# A helical minibinder against a bacterial PPC domain-containing protein

Target sequence: MKSKLIQTAPGGERTFVLVFDPGDEVLAGLEAFTTGHDVSAGTFTALGALSSVRFGFFDLERKEYESIEVMEQVEVLSLIGNVSRKEDGAVQVHPHIVVGKRDGTALGGHFMRGYVQPTLEVTLVEDPATLRRTFRPEIGIALIDLDEE

Starting binder sequence: MSALEASFMKMVKATGEDRDLSDEKLEEIAKLFLDRVAAGRPDDPRLAAEVKEIYERFKKFLEERRQ

Backbone model:
């Protein structure tokens, strides 16, 4: 994959573009990039295509994710997510996807894995400095904290 | 060089080579990338072995670069 810093806002928040190459794994690339660039709060969107994808949905009866694999060429109709910080301070990437199959069938869920073919273009925008997130140990995630000034 | 190692080396370049990152940070992003790839195919022992070999070669590359 390749990347470029395309803008730095007056408050210091950055906007990056990432272009994935054929055979790149999307989640591995996003996690490594956001960790390497210290992007711990932001959002991203992407457009492109995949040769295979895995995504899941939460099964209410079993209280766990079920995964679905699509082992064929798909269009990326939507890939969106956020970047936050885990309790241990590590970066967490949380993407959701919708793909389109050859016959126009659309399906998706919680993105788990996808291999790029022929490209995926990602725009990643850091949260502004005025937006605060506070880690909540009781639920294990960082939440927006509008009371902190 | 395998397709995985080629993808890995391009990722390292995009995230770290042109930035003044510590060896510890470069090892962190390498491990994150390779562990994620391996987790995608957990029943593939050849992939698990390849991931380990790439990581060990990368660590050795970092050690040699400091000299």
């Amino acid at each position: 994959m390749k990347s470029k810093l395309i803008q730095t806002a007056p408050g210091g928040e950055r906007t990056f573009v990432l272009v994935f190459d054929p055979g790149d794994e999307v989640l591995a690339g996003l996690e490594a990039f956001t960790t390497g660039h210290d992007v711990s709060a932001g959002t991203f969107t992407a457009l492109g295509a995949l040769s295979s994808v895995r995504f899941g949905f939460f099964d209410l009866e079993r209280k766990e994710y079920e995964s679905i694999e699509v082992m064929e060429q798909v269009e990326v109709l939507s890939l969106i997510g956020n970047v936050s910080r885990k309790e241990d301070g590590a970066v967490q990437v949380h993407p959701h996807i919708v793909v389109g199959k050859r016959d126009g069938t659309a399906l998706g869920g919680h993105f788990m894995r996808g291999y790029v073919q022929p490209t995926l273009e990602v725009t990643l925008v850091e949260d502004p400095a005025t937006l605060r997130r506070t880690f909540r140990p009781e639920i294990g995630i960082a939440l927006i904290d509008l009371d902190e000034e | 060089m395998s397709a995985l190692e080629a993808s890995f080396m391009k990722m390292v370049k995009a995230t770290g080579e042109d930035r003044d990152l510590s060896d510890e940070k470069l090892e962190e992003i390498a491990k994150l990338f390779l562990d994620r790839v391996a987790a995608g195919r957990p029943d593939d022992p050849r992939l698990a072995a390849e991931v380990k070999e790439i990581y060990e070669r990368f660590k050795k590359f970092l050690e040699e670069r400091r000299q």

The site centres on a target helix running from L27 to H37, where small residues (A28, G29, A32) leave room for close packing. The binder's second helix lies along it, while its first reaches the target's N-terminus and an acidic loop bearing D21 and D24.

None of these binders has been made or assayed; all structures and binding outcomes are computed. Each candidate is compared with the reference, the best design so far, initially the starting binder.

## S7K/R19H

Binder S7 hydrogen-bonds to target D24, and binder R19 to target H37 and the G36 backbone. The variant shows a large loss of predicted affinity. It has no reliable modelled placement, so neither substitution can be singled out.

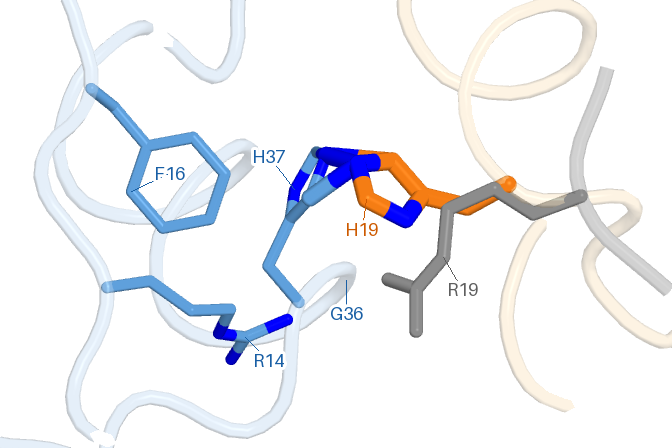
R19H near target R14, G36 and H37, with the old side chain gray, the new one orange and target residues blue. The close-ups each come from a single predicted structure, whose polar contacts are dashed; some don't hold up in repeat predictions, and the text doesn't count them.

## R36F/G40S

Binder R36 lies against target L27 and A28 and forms a salt bridge with E31; the binder's G40 backbone hydrogen-bonds to target R113. This variant is predicted to bind far less tightly than the reference. Its placement is uncertain, but phenylalanine cannot supply the salt bridge.

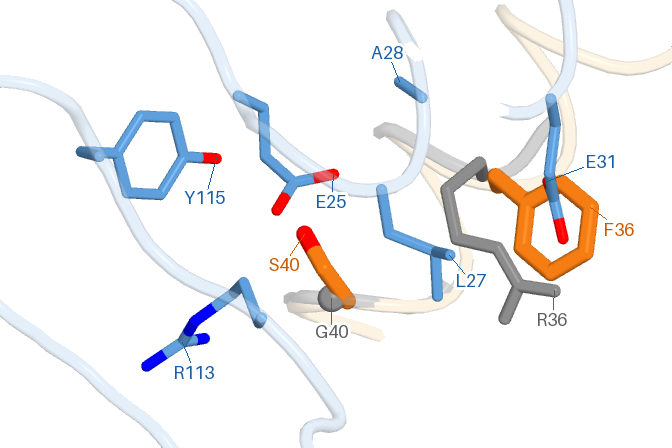
R36F/G40S overlaid on the reference pose, near target E31 and R113.

## S7T/L32R/R36V

Binder L32 touches target T35, while S7 and R36 engage the target's D24 and E31. Per the model, these substitutions probably impair recognition severely. No dependable complex emerges; arginine at binder position 32 may be unable to stand in for R36.

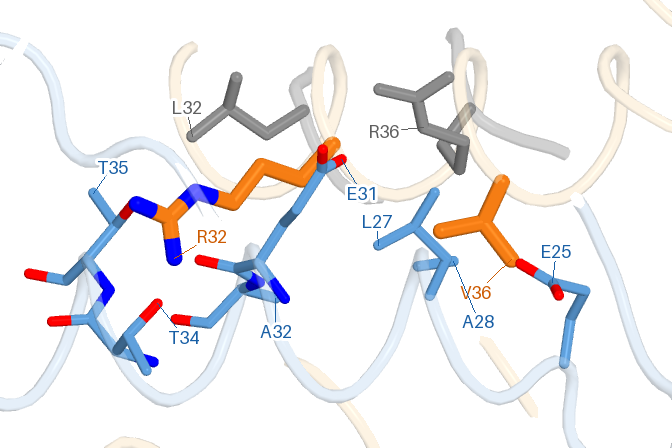
R36V and L32R overlaid on the reference pose, near target E31 and T35.

## S7E/L32Y

This pair alters the binder's contacts with target D24 and T35. Predicted affinity is greatly diminished, and the new contacts are unresolved. Glutamate may be repelled by D24, and tyrosine may crowd the helix.

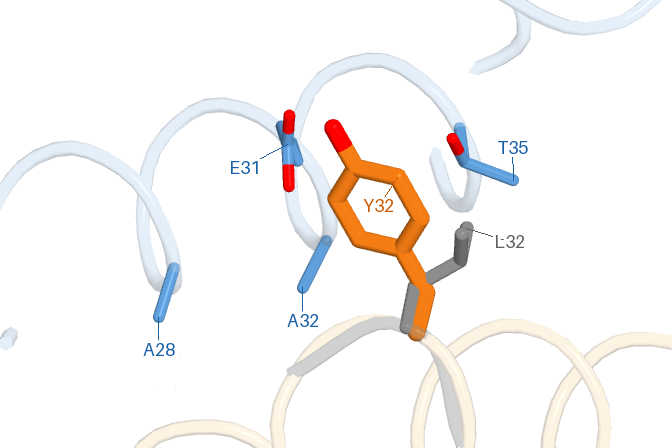
L32Y overlaid on the reference pose, near target E31 and T35.

## R19L/K25Q/R36Y

Binder K25 hydrogen-bonds to the target's T35 backbone and pairs with D38; the two arginines reach target H37 and E31. With these substitutions, predicted affinity falls sharply. The binder finds no convincing orientation, plausibly because neutral side chains cannot keep the salt bridges.

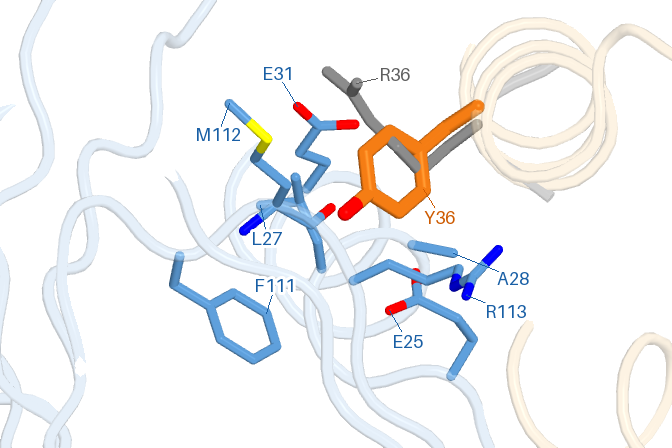
R36Y overlaid on the reference pose, near target L27, A28 and E31.

## T15K/K25L/E28K

Binder T15 rests on target F33, and binder K25 and E28 on target T35. Modelled binding after the change is much weaker. The geometry is uncertain, but leucine lacks the polar tip of K25, and lysine may suit the aromatic neighbour poorly.

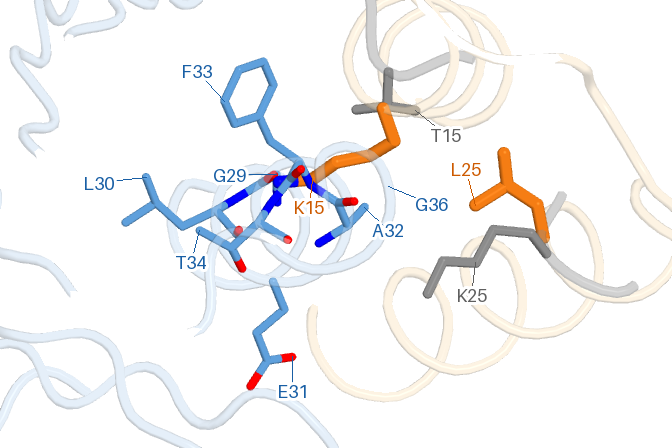
T15K and K25L overlaid on the reference pose, near target F33 and G36.

## R19V/K25M

Both original side chains hydrogen-bond to backbone near the end of the target helix. The variant shows a large predicted loss, with no trustworthy pose. Exposed carbonyls at a helix end welcome hydrogen-bond donors, which neither replacement side chain offers.

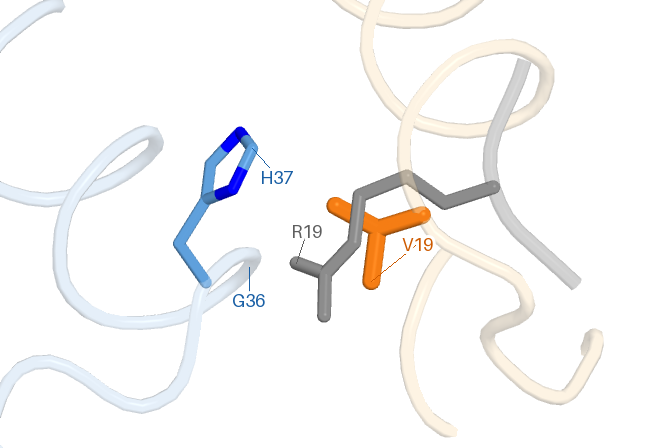
R19V overlaid on the reference pose, near target G36 and H37.

## S7H/F33I

Binder F33 covers target A28, G29 and A32, and binder S7 bonds to target D24. This variant is expected to bind far less tightly. Its contacts cannot be assigned, though branched isoleucine may cover the shallow patch less well than a ring.

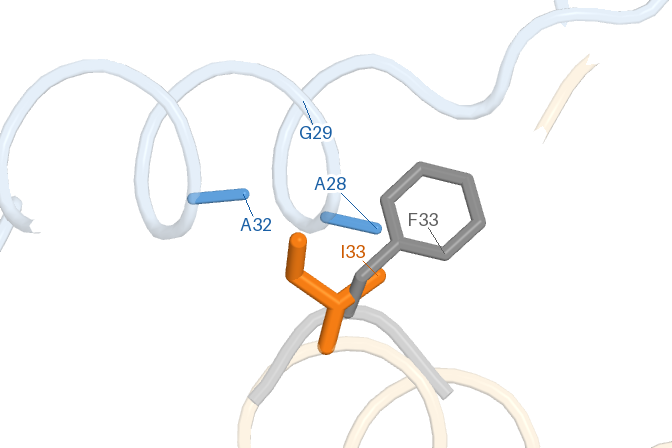
F33I overlaid on the reference pose, near target A28, G29 and A32.

## T15K/R36N

Binder T15 meets target F33, and binder R36 pairs with target E31. Per the model, the change probably impairs recognition severely. No clear binding mode remains; asparagine is uncharged and may be too short to reach E31.

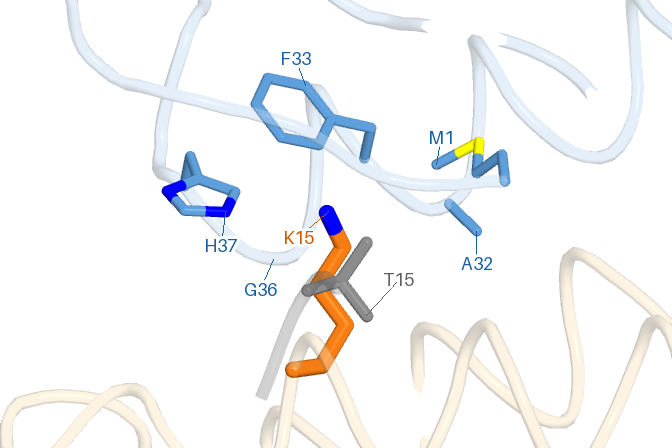
T15K overlaid on the reference pose, near target F33 and H37.

## R19E/R46E

Binder R19 engages target G36 and H37 but sits near the like-charged R14. Binder R46, in the third helix, has no persistent target contact. Predicted affinity improves, and this candidate becomes the reference.

Binder E19 forms a salt bridge with target R14 and touches H37, as binder T15 now does, although binder K25 loses its bridge to target D38. Replacing repulsion with attraction may help, but R46E could also contribute.

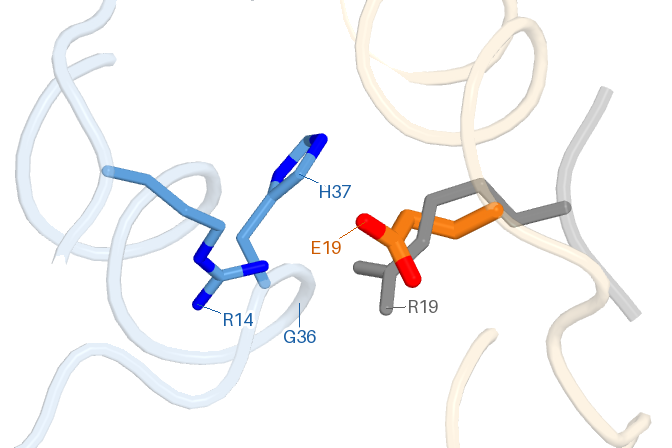
R19E near target R14, G36 and H37.

## A14H/E28Y/F33Y

In the reference, binder A14 touches target K2, binder E28 touches target T35, and binder F33 covers the shallow patch. With these substitutions, predicted affinity rises, and all three are carried forward.

Binder H14 contacts target K2 and hydrogen-bonds to S3, while both tyrosines keep their predecessors' partners. Elsewhere, packing is gained at target D24 and E31 and lost at G36 and A32. The histidine's bonds are a possible explanation, though its effect is not isolated.

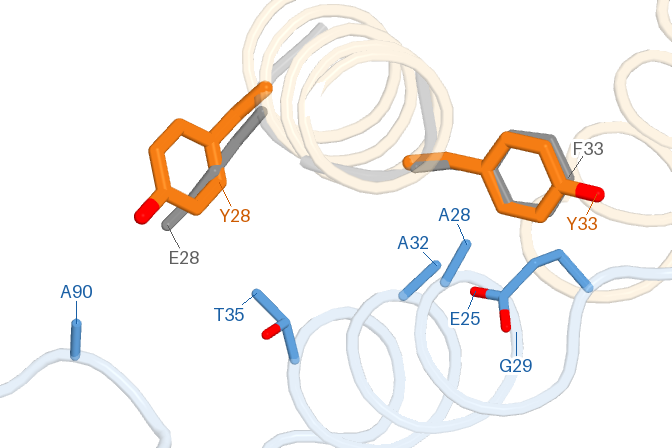
F33Y and E28Y near target A28, G29, A32 and T35.

## K10R/Y33F

Binder K10 pairs with target D21 but lies against the positive K2; binder Y33 covers the shallow patch. Modelled binding after the change is stronger, giving a new reference.

Binder R10 bridges target D21 and D24 and hydrogen-bonds to the P22 backbone, so its broad guanidinium group probably suits this loop better than lysine does. The restored phenylalanine covers the same patch. Binder K25 regains target D38 and binder I29 regains target A32, while the histidine's bonds to target S3 disappear.

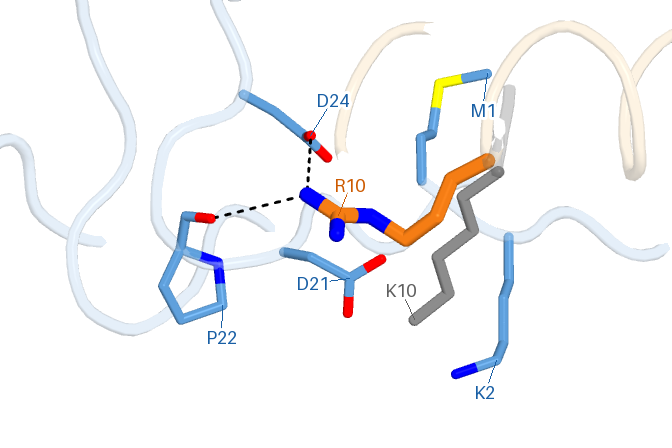
K10R near target D21, P22 and D24.

## I29S/R36K

Binder I29 lies against target A32, T35 and G36, and binder R36 against target L27, A28 and E31. The variant shows a large predicted loss, and its placement is unreliable. Serine gives up nonpolar surface, and lysine may not reproduce arginine's reach despite keeping its charge.

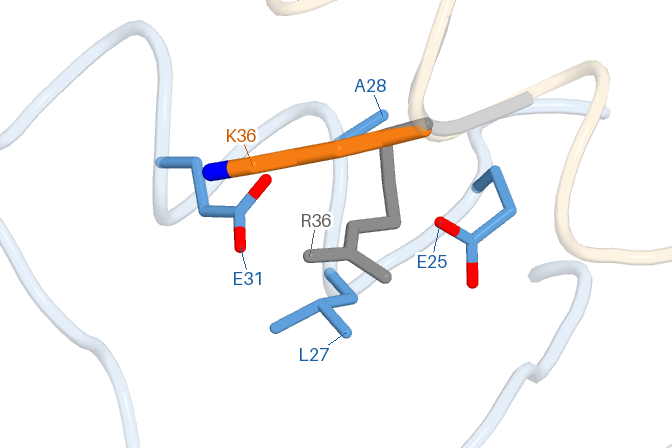
R36K overlaid on the reference pose, near target L27, A28 and E31.

## F33Y/V37F

Binder F33 covers the shallow patch, while V37 only grazes target E25, A28 and Y115. This variant is predicted to bind far less tightly. Binder F37 now presses against those residues, but Y33 lacks the contact with target A32. Since tyrosine at 33 appears in an earlier improvement, the bulkier F37 is the likelier cause, perhaps by displacing the helix.

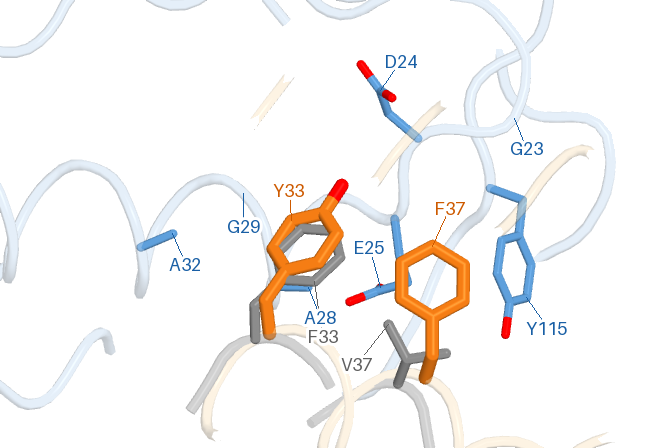
F33Y/V37F near target E25, A28, A32 and Y115.

## R36M/R41M

Binder R36 pairs with target E31, and R41, in a binder loop, touches target R113. Per the model, the pair probably impairs recognition severely. The complex is poorly defined; methionine offers length but cannot form the salt bridge.

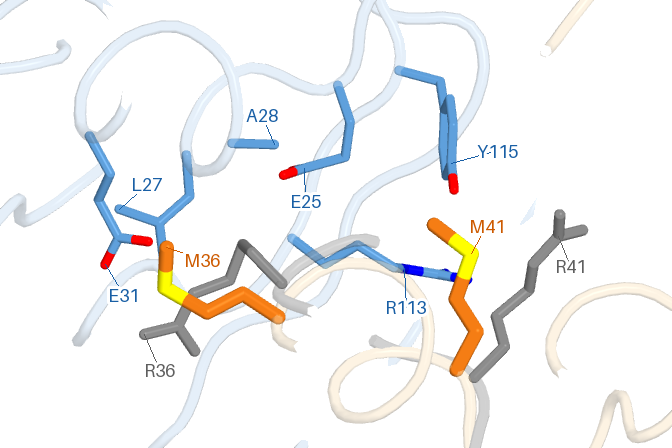
R36M/R41M overlaid on the reference pose, near target E31 and R113.

## E19R/D20G

In the current reference, binder E19 touches target H37 without its earlier bridge to R14. D20, in a binder loop, makes no lasting target contact. Predicted affinity improves, and both substitutions are kept.

Binder R19 again hydrogen-bonds to the target's G36 backbone, and binder K25 gains packing against target T35, while binder I29 loses target A32. Both directions of the charge swap accompany improvements, so context probably matters: glycine may let the loop adjust around arginine.

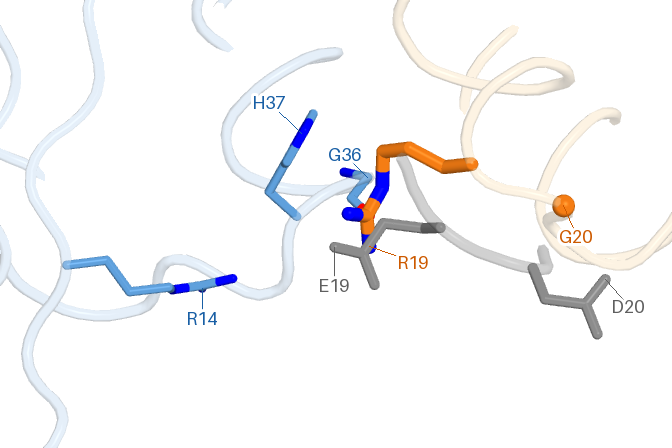
E19R/D20G near target R14, G36 and H37.

## K25T/I29Q/R41Q

Binder K25 engages target T35 and D38, binder I29 touches T35, and binder R41 lies against the like-charged target R113. With these substitutions, predicted affinity falls steeply, and the reference stands. No credible pose results; any relief of repulsion is probably outweighed by disruption around T35 and D38.

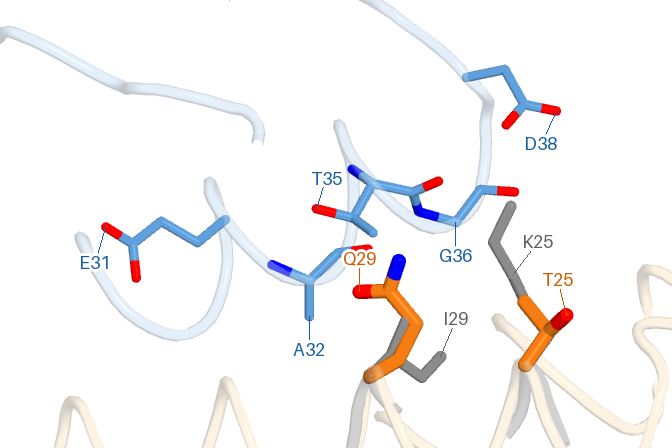
K25T and I29Q overlaid on the reference pose, near target T35 and D38.

## What the target asks of a binder

The best design is the E19R/D20G candidate, which differs from the start by K10R/A14H/D20G/E28Y/R46E. It ranks far above the start in prediction, with a confidently modelled interface.

Final sequence: MSALEASFMRMVKHTGEDRGLSDEKLEYIAKLFLDRVAAGRPDDPELAAEVKEIYERFKKFLEERRQ

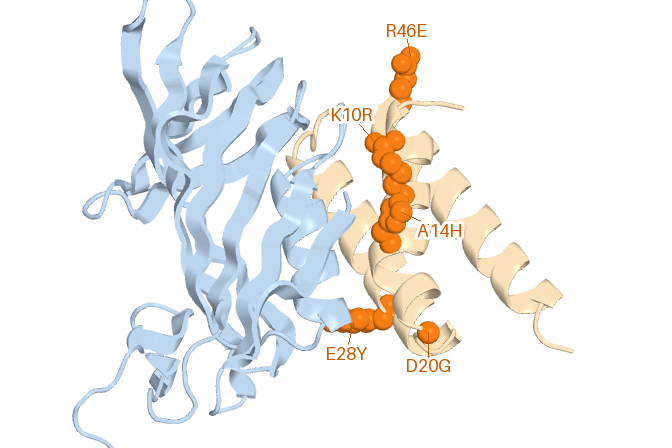
The final complex, with the target pale blue, the binder pale orange and side chains that differ from the start as orange spheres.

Because every candidate combines substitutions, preferences at single positions are inferences. Along the target helix, the predictions favor an aromatic ring at binder position 33 over target A28 and A32, with binder Y28, I29 and L32 packed around target T35. Around this core, they favor arginine at 36 for target E31, lysine at 25 for target T35 and D38, and arginine at 10 with a small serine at 7 for the acidic loop. Binder H14 rests on target K2, and position 19 accepts arginine or glutamate beside target H37, depending on context.

The predictions disfavor every candidate that replaces binder S7, K25 or R36. They also argue against polar residues at binder position 29, lysine at 15, and added bulk at 32 or 37.